Recognition of a Spirosomataceae monooxygenase by a nanobody

The target, an antibiotic biosynthesis monooxygenase from Spirosomataceae: MITLIATITAKKDAVEAVKAALLNLVKHTIEEPGNIQYVLHQEIENPNIFRFYEQFKDQAAFEYHGQQPYIKAMASNAHLMEKPTVLTFLDLV

The starting nanobody: QVQLVESGGGLVQVGGSLRLSCVVSGSNFSRAVVGWYRQAPGKRREMVADIDVFGIPIYAGSVKGRFTISRDNAKKTSYLQMNNVKPEDTGVYYCRLNTGNDYWGQGTQVTVSS

Predicted structure:
């Protein structure tokens, strides 16, 4: 099982556009056979910061996710981001 | 132990090209954001380019269209292709690896001469 937090930092004038793009990722990702969880959150104090809680069955499922057209299409939104997406991988304790 | 080793720096003439490389060891390279930052004398370190785990890049406005960042996960290597270099591109170039923690290389000097 692959568990991670993804952190997306939008430019402050692009918050609604980024939120819409990330909700589209949720719509498609939850239909992937290897996806277990894909839950989007927005920070209360810093609403330009979004956090995903993500789980995939295995490494192959995670790599499949990274190869999907909707993930690749996020390249067109790079100009809306303040920082690159950071992935933080987690172990269950 | 995470180690980042930059190479490819040196002298380059205005309008010329240079390719920087950063070889990473001791880390989950494929799971990290990889970047290039630079520092000119008397100035603070600034972002040049970052590339995420899926290969999506972000560039500083001053280098957009002239520099290209790339990554090769199999070789655990990041590249910065610098084209049409300008005197203001002179500085020490640092490789950055972000896994949730920041790791930095020692830097490689780039000097643009007329």
């Amino acid at each position: 099982m692959i568990t991670l937090i993804a952190t997306i930092t939008a430019k402050k004038d692009a918050v609604e556009a980024v939120k819409a793009a990330l909700l589209n990722l949720v719509k498609h990702t939850i239909e992937e056979p290897g996806n277990i969880q894909y839950v989007l959150h927005q920070e209360i104090e810093n609403p330009n910061i979004f956090r995903f809680y993500e789980q995939f069955k295995d490494q192959a499922a995670f790599e499949y996710h990274g190869q999907q057209p909707y993930i690749k299409a996020m390249a067109s939104n790079a100009h809306l981001m303040e920082k690159p997406t950071v992935l933080t991988f987690l172990d269950l304790v | 132990q995470v180690q980042l080793v930059e190479s490819g720096g040196g002298l380059v003439q205005v309008g010329g090209s240079l390719r920087l490389s950063c070889v990473v060891s001791g880390s989950n390279f494929s799971r990290a954001v990889v970047g290039w930052y630079r520092q000119a004398p008397g100035k603070r370190r600034e972002m040049v380019a970052d590339i995420d785990v899926f290969g999506i890049p972000i560039y500083a406005g001053s280098v957009k269209g002239r520099f290209t960042i790339s990554r090769d996960n199999a070789k655990k290597t990041s590249y910065l292709q610098m084209n049409n270099v300008k005197p203001e591109d002179t500085g020490v170039y640092y490789c950055r690896l972000n896994t949730g923690n920041d790791y930095w290389g020692q830097g490689t000097q780039v000097t643009v001469s007329s």

The site combines a helical face of the target with a neighboring loop and strand. From the nanobody's CDR2, Phe54 and Ile56 lie against the helical face, while Asp50, Val53 and Ile58 meet the stretch from Lys83 to Leu87. In CDR1, Val33 packs against target Pro84 and Val86, and Arg31 reaches Gln59 and Phe89. Numbering is sequential along each chain and follows no antibody scheme.

All structures and outcomes here are a prediction model's assessment, and none comes from experiment. Each design is made from, and compared with, the best so far, called the template. Mutations are always in the nanobody.

1. R31E and F54Y alter the arginine that hydrogen-bonds to target Gln59 and rests on Phe89, and the ring lying against Phe62, Gly66 and Ile71. The design ranks far lower, with no reliable binding mode. The charge reversal or a hydroxyl in a largely nonpolar pocket could be responsible.

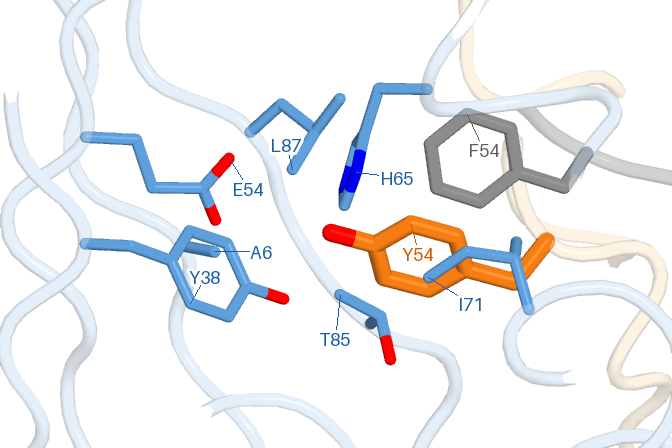
F54Y near target His65, Ile71 and Leu87, with the old side chain gray, the new one orange and target residues blue. Dashes in these pictures mark polar contacts in a single prediction; some don't hold up in repeat predictions, and the text doesn't count them.

2. I56V shortens a CDR2 side chain that packs against target Met74 and Ala75. The mutation is predicted to destabilize the complex, and the nanobody's placement becomes uncertain. Valine keeps the branching but has one carbon fewer, which suggests that reach toward the helix matters.

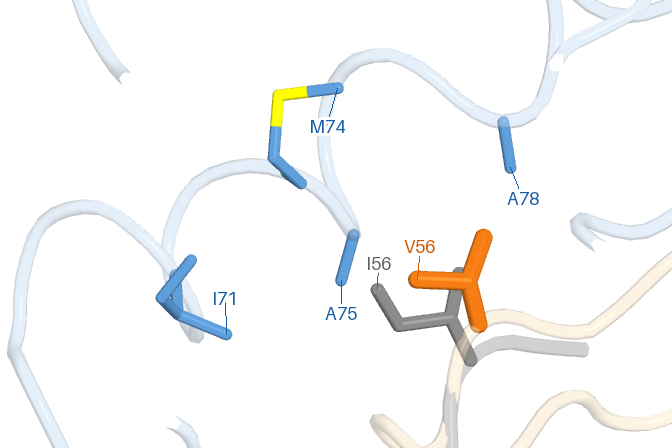
I56V beside target Ile71, Met74 and Ala75.

3. V33R and I56R replace the valine on target Pro84 and Val86 and the isoleucine on Met74 and Ala75. This pair ranks much lower and yields no dependable pose. Long, charged side chains probably suit these nonpolar surfaces poorly, though either mutation alone might account for the loss.

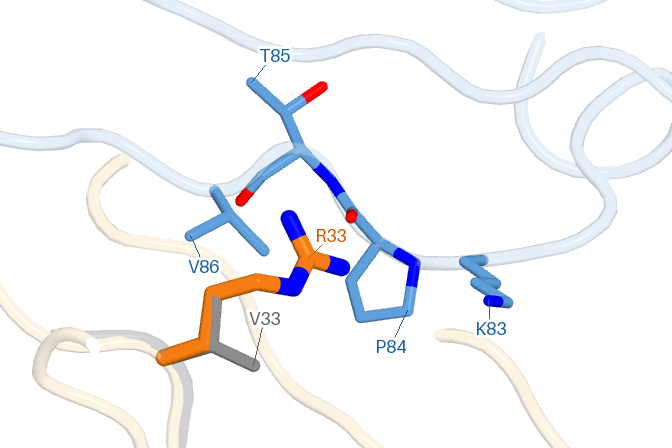
V33R, overlaid on the template's pose, with target Lys83 through Val86.

4. G100Y adds an aromatic ring in CDR3, where glycine only grazes target Val86 and Thr88. The result ranks lower. The model no longer settles on a complex, perhaps because the ring is too bulky to sit beside the strand.

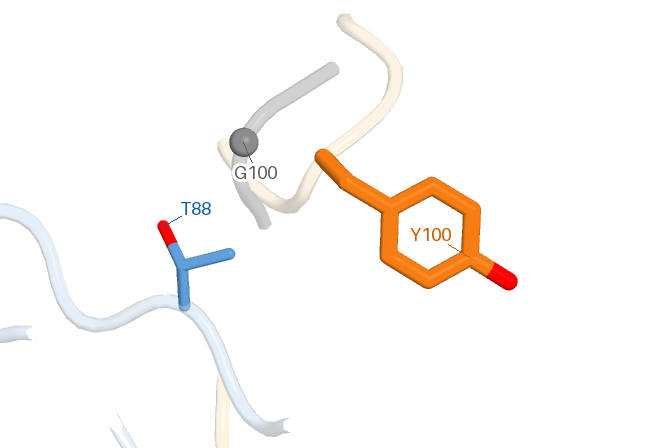
G100Y next to target Thr88.

5. D52T and I56P change an aspartate at the margin of target Pro84 and Thr85, and the isoleucine against Met74 and Ala75. Strong destabilization is predicted, with no well-defined pose. Proline could shorten the reach to the helix and distort CDR2, but its effect cannot be separated from the threonine's.

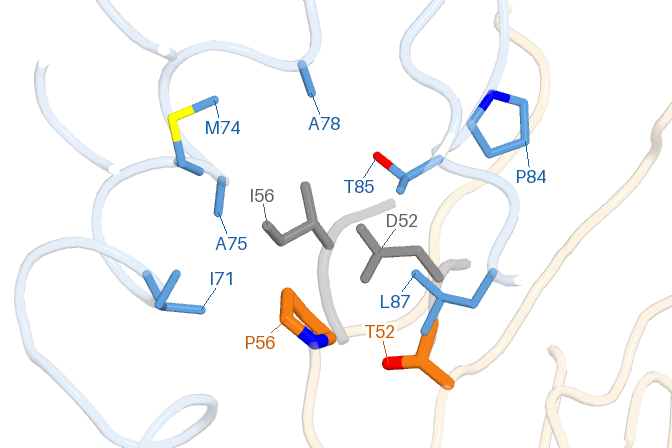
I56P and D52T with target Met74, Ala75, Pro84 and Thr85.

6. D50Y replaces the CDR2 aspartate against target Pro84, and T99S trims a CDR3 residue that brushes Leu87. The design ranks higher and becomes the template. Tyr50 packs on Pro84, while Ser99 stays peripheral. Nanobody Ile56 gains contact with Lys72, and Ile58 with Ala75 and Ala78; Arg31 loses its hydrogen bond and Val33 its packing. An aromatic face plausibly suits a proline ring better than a carboxylate does, although the serine may contribute.

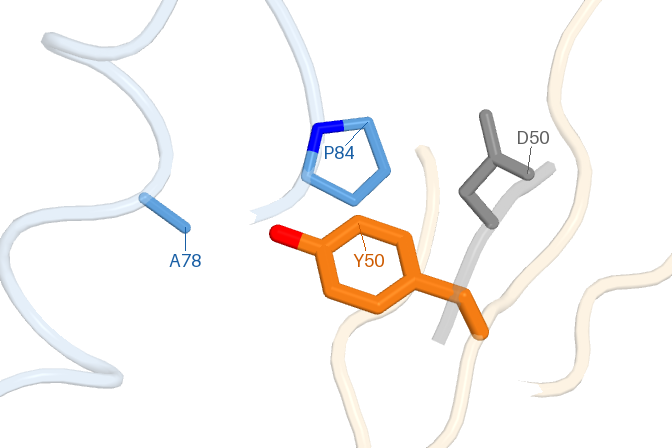
D50Y with target Ala78 and Pro84.

7. R31G removes the side chain resting on target Phe89, and I58V shortens the one on Ala75 and Ala78. Together they rank lower. The nanobody adopts a different pose, with Val58 on Pro84 and Gly31 only skimming Phe62, Leu87 and Phe89. Reduced packing at either position could explain the shift.

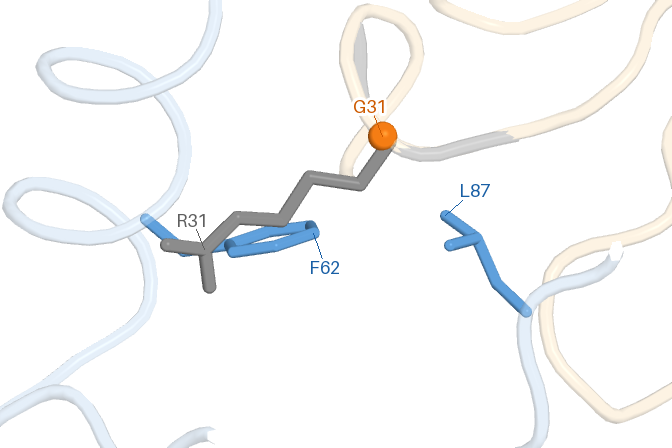
R31G near target Phe62 and Leu87, with the template overlaid on the new pose.

8. F54Y adds a hydroxyl to the ring contacting target Phe62, His65, Gly66 and Ile71, while S99T restores threonine at the edge of Leu87. The complex is predicted to be greatly destabilized, and no clear pose emerges. Both designs containing Tyr54 fare badly, hinting that the pocket disfavors the hydroxyl, but neither tests it alone.

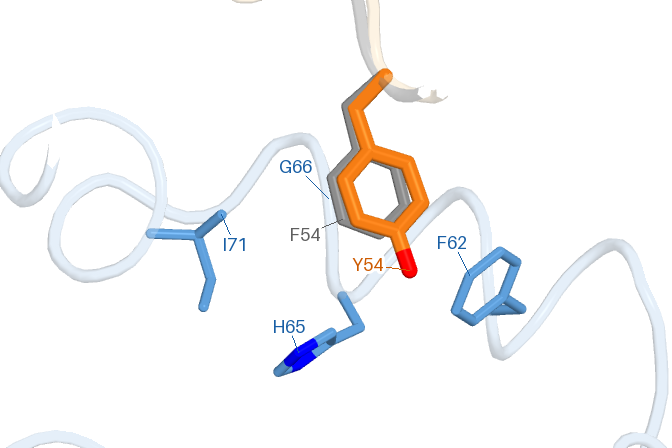
F54Y, overlaid on the template's pose, among target Phe62, His65, Gly66 and Ile71.

9. I58L moves the branch point of the side chain lying on target Ala75 and Ala78. It ranks far lower, leaving the binding mode unresolved. Since leucine and isoleucine are alike in size and hydrophobicity, the fit against these small helical residues seems to depend on shape.

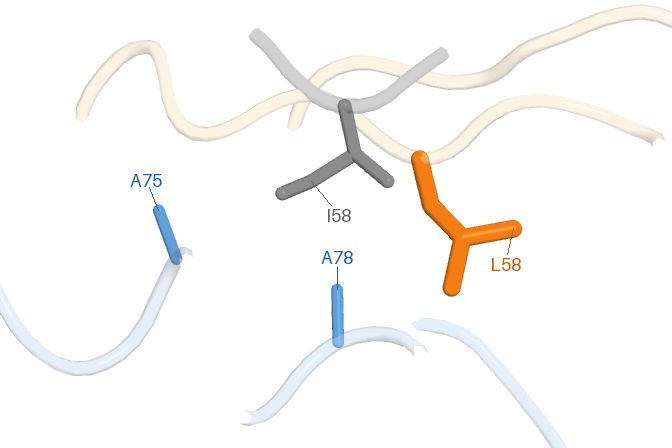
I58L against target Ala75 and Ala78.

10. Y50D returns aspartate to the contact with target Pro84, and I58E puts glutamate at the contact with Ala75 and Ala78. The ranking drops steeply, and the model cannot place the nanobody reliably. Both mutations bring carboxylates to nonpolar surfaces, where shedding water is probably costly.

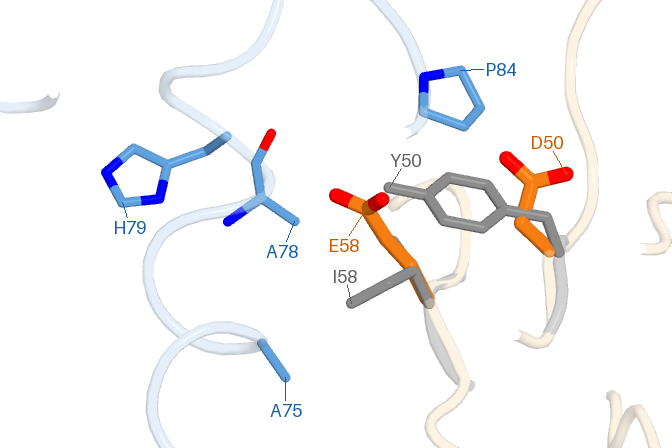
I58E and Y50D, overlaid on the template's pose, with target Ala75, Ala78, His79 and Pro84.

11. R31L substitutes the residue on target Phe89, and F54A removes the ring from the pocket around Phe62 and Ile71. The prediction is a large destabilization, without a trustworthy pose. An emptied pocket is a likely cause, though the leucine may share responsibility.

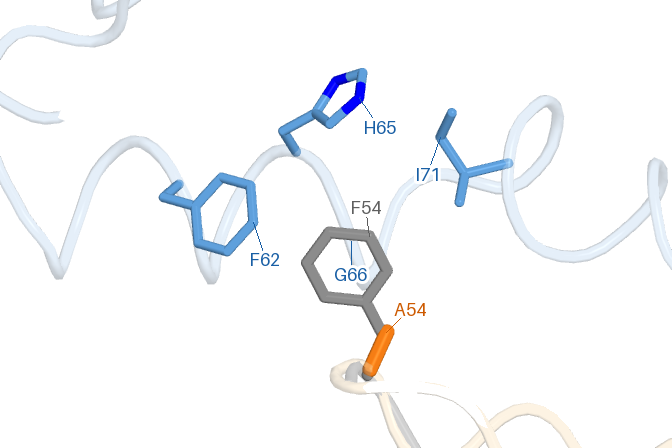
F54A, overlaid on the template's pose, with target Phe62, His65, Gly66 and Ile71.

12. G100P replaces the CDR3 glycine, which now lightly touches target Val86, Leu87 and Thr88. This mutation is predicted to stabilize the complex greatly and is carried into the template. Pro100 packs against Val86 and Thr88. Its compact ring probably fills space that glycine leaves empty and tyrosine overfills, and it may also stiffen the loop.

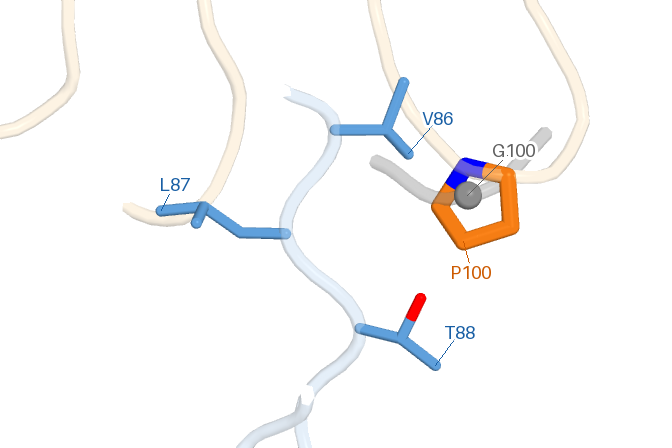
G100P along target Val86, Leu87 and Thr88.

13. R31Y changes the arginine on target Phe89, and P100N the proline on Val86 and Thr88. The combination ranks far lower. Tyr31 hydrogen-bonds to Gln59 and packs on Phe62 and Phe89; Asn100 keeps Thr88 and bonds to the backbone of Phe89. However, the Val86 contact disappears, and CDR2 loses packing from Val53 to Phe62, Phe54 to His65 and Ile56 to Ile71. The new hydrogen bonds apparently cannot repay these losses.

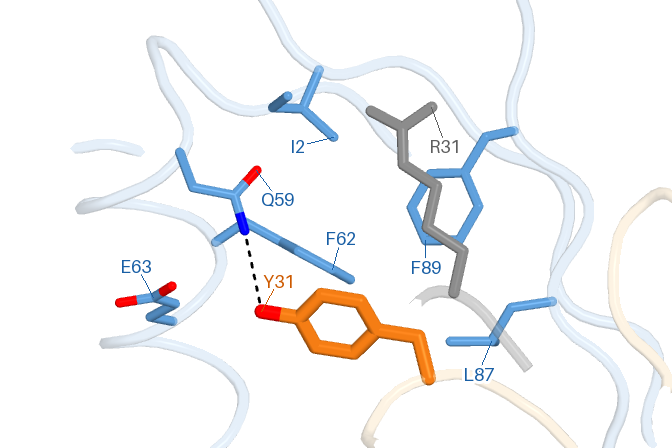
R31Y near target Gln59, Phe62 and Phe89.

14. V33T alters a CDR1 residue now at the fringe of target Pro84 and Thr85, and D52N neutralizes a CDR2 residue with no persistent target contact. The pair ranks higher, and both enter the template. Thr33 remains marginal and Asn52 still lacks a steady partner, so the contacts do not explain the gain.

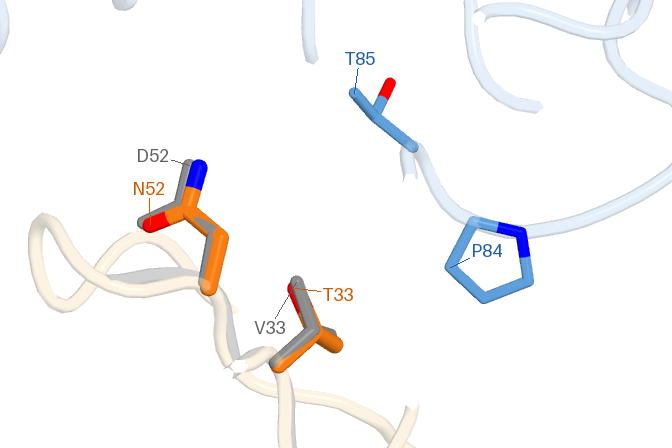
V33T and D52N near target Pro84 and Thr85.

15. Y50I and N98I replace two residues that pack on target Pro84; Asn98, in CDR3, also hydrogen-bonds to the backbone of Pro84 and Thr85. The ranking is essentially unchanged, so the template is kept. Both isoleucines pack on Pro84, and their nonpolar contact may offset the lost hydrogen bonds.

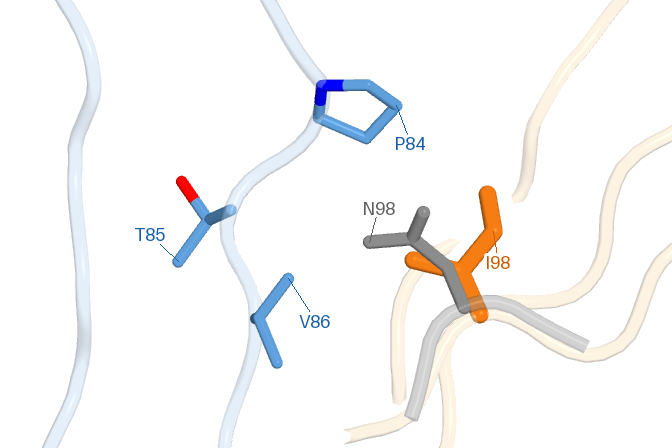
N98I beside target Pro84, Thr85 and Val86.

16. Y50R and N98K change the same tyrosine on target Pro84 and the same backbone-bonded asparagine. Severe destabilization is predicted, and no convincing arrangement is found. Crowding long, positive side chains around a proline, close to target Lys83, is probably unfavorable.

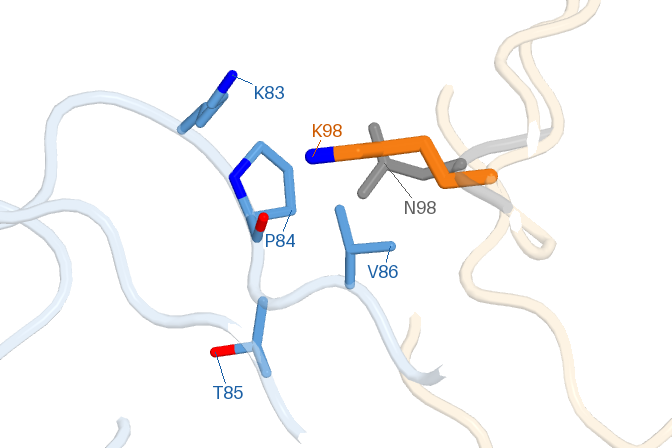
N98K, overlaid on the template's pose, with target Lys83 through Val86.

17. Y50S exchanges the ring on target Pro84 for a small polar side chain. The design ranks lower. Ser50 makes no lasting target contact, and nanobody Ile58 loses Ala75. This suggests that an uncharged, bulky residue here both covers Pro84 and helps hold CDR2 against the helix.

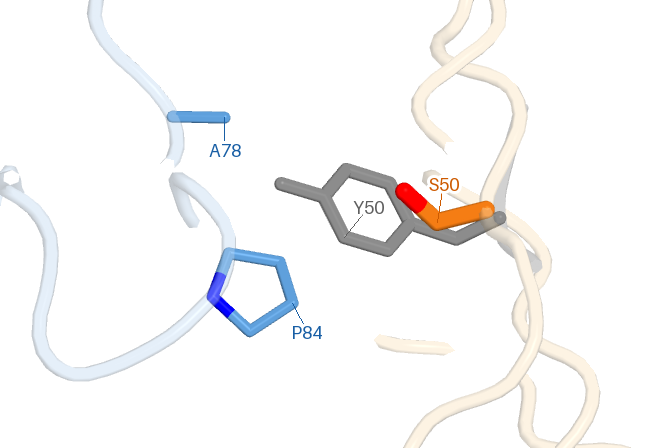
Y50S with target Ala78 and Pro84.

The best overall is design 14, which carries V33T, D50Y, D52N, T99S and G100P. It ranks far above the starting nanobody, and its interface is predicted with confidence.

Its sequence: QVQLVESGGGLVQVGGSLRLSCVVSGSNFSRATVGWYRQAPGKRREMVAYINVFGIPIYAGSVKGRFTISRDNAKKTSYLQMNNVKPEDTGVYYCRLNSPNDYWGQGTQVTVSS

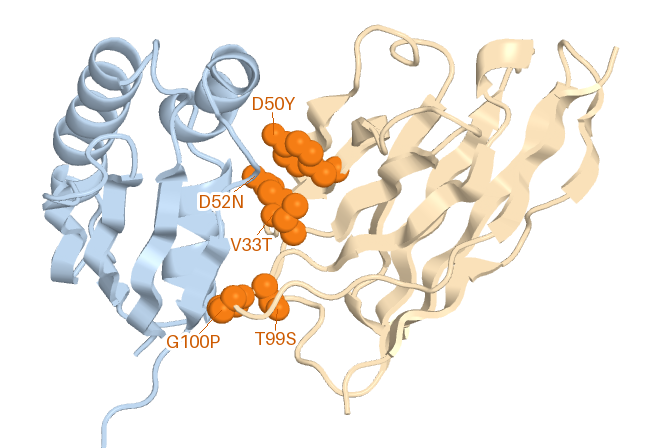
The final complex, with the target pale blue, the nanobody pale orange and side chains that differ from the start as orange spheres.

Against this target, the predictions favor closely fitted nonpolar side chains. On the helical face, they favor phenylalanine at nanobody position 54, against target Phe62, His65, Gly66 and Ile71, with Val53 bridging Phe62 and Leu87. They also favor isoleucine at 56, against Ile71 and Lys72, and at 58, against Ala75 and Ala78. Even valine at 56 or leucine at 58 ranks lower.

Along the loop and strand, target Pro84 is best covered by a large, uncharged residue at nanobody position 50, while Asn98 bonds to the adjacent backbone; isoleucines at both positions score about equally with that pair. Compact Pro100, against target Val86 and Thr88, gives the clearest single gain. Arg31 remains on Phe89, though its replacements are never tested alone, and Thr33 with Asn52 is favored for unclear reasons. The predictions argue against introducing charge onto the nonpolar patches, shrinking the packing residues, placing a bulky ring at 100, or accepting new hydrogen bonds at the expense of CDR2 packing.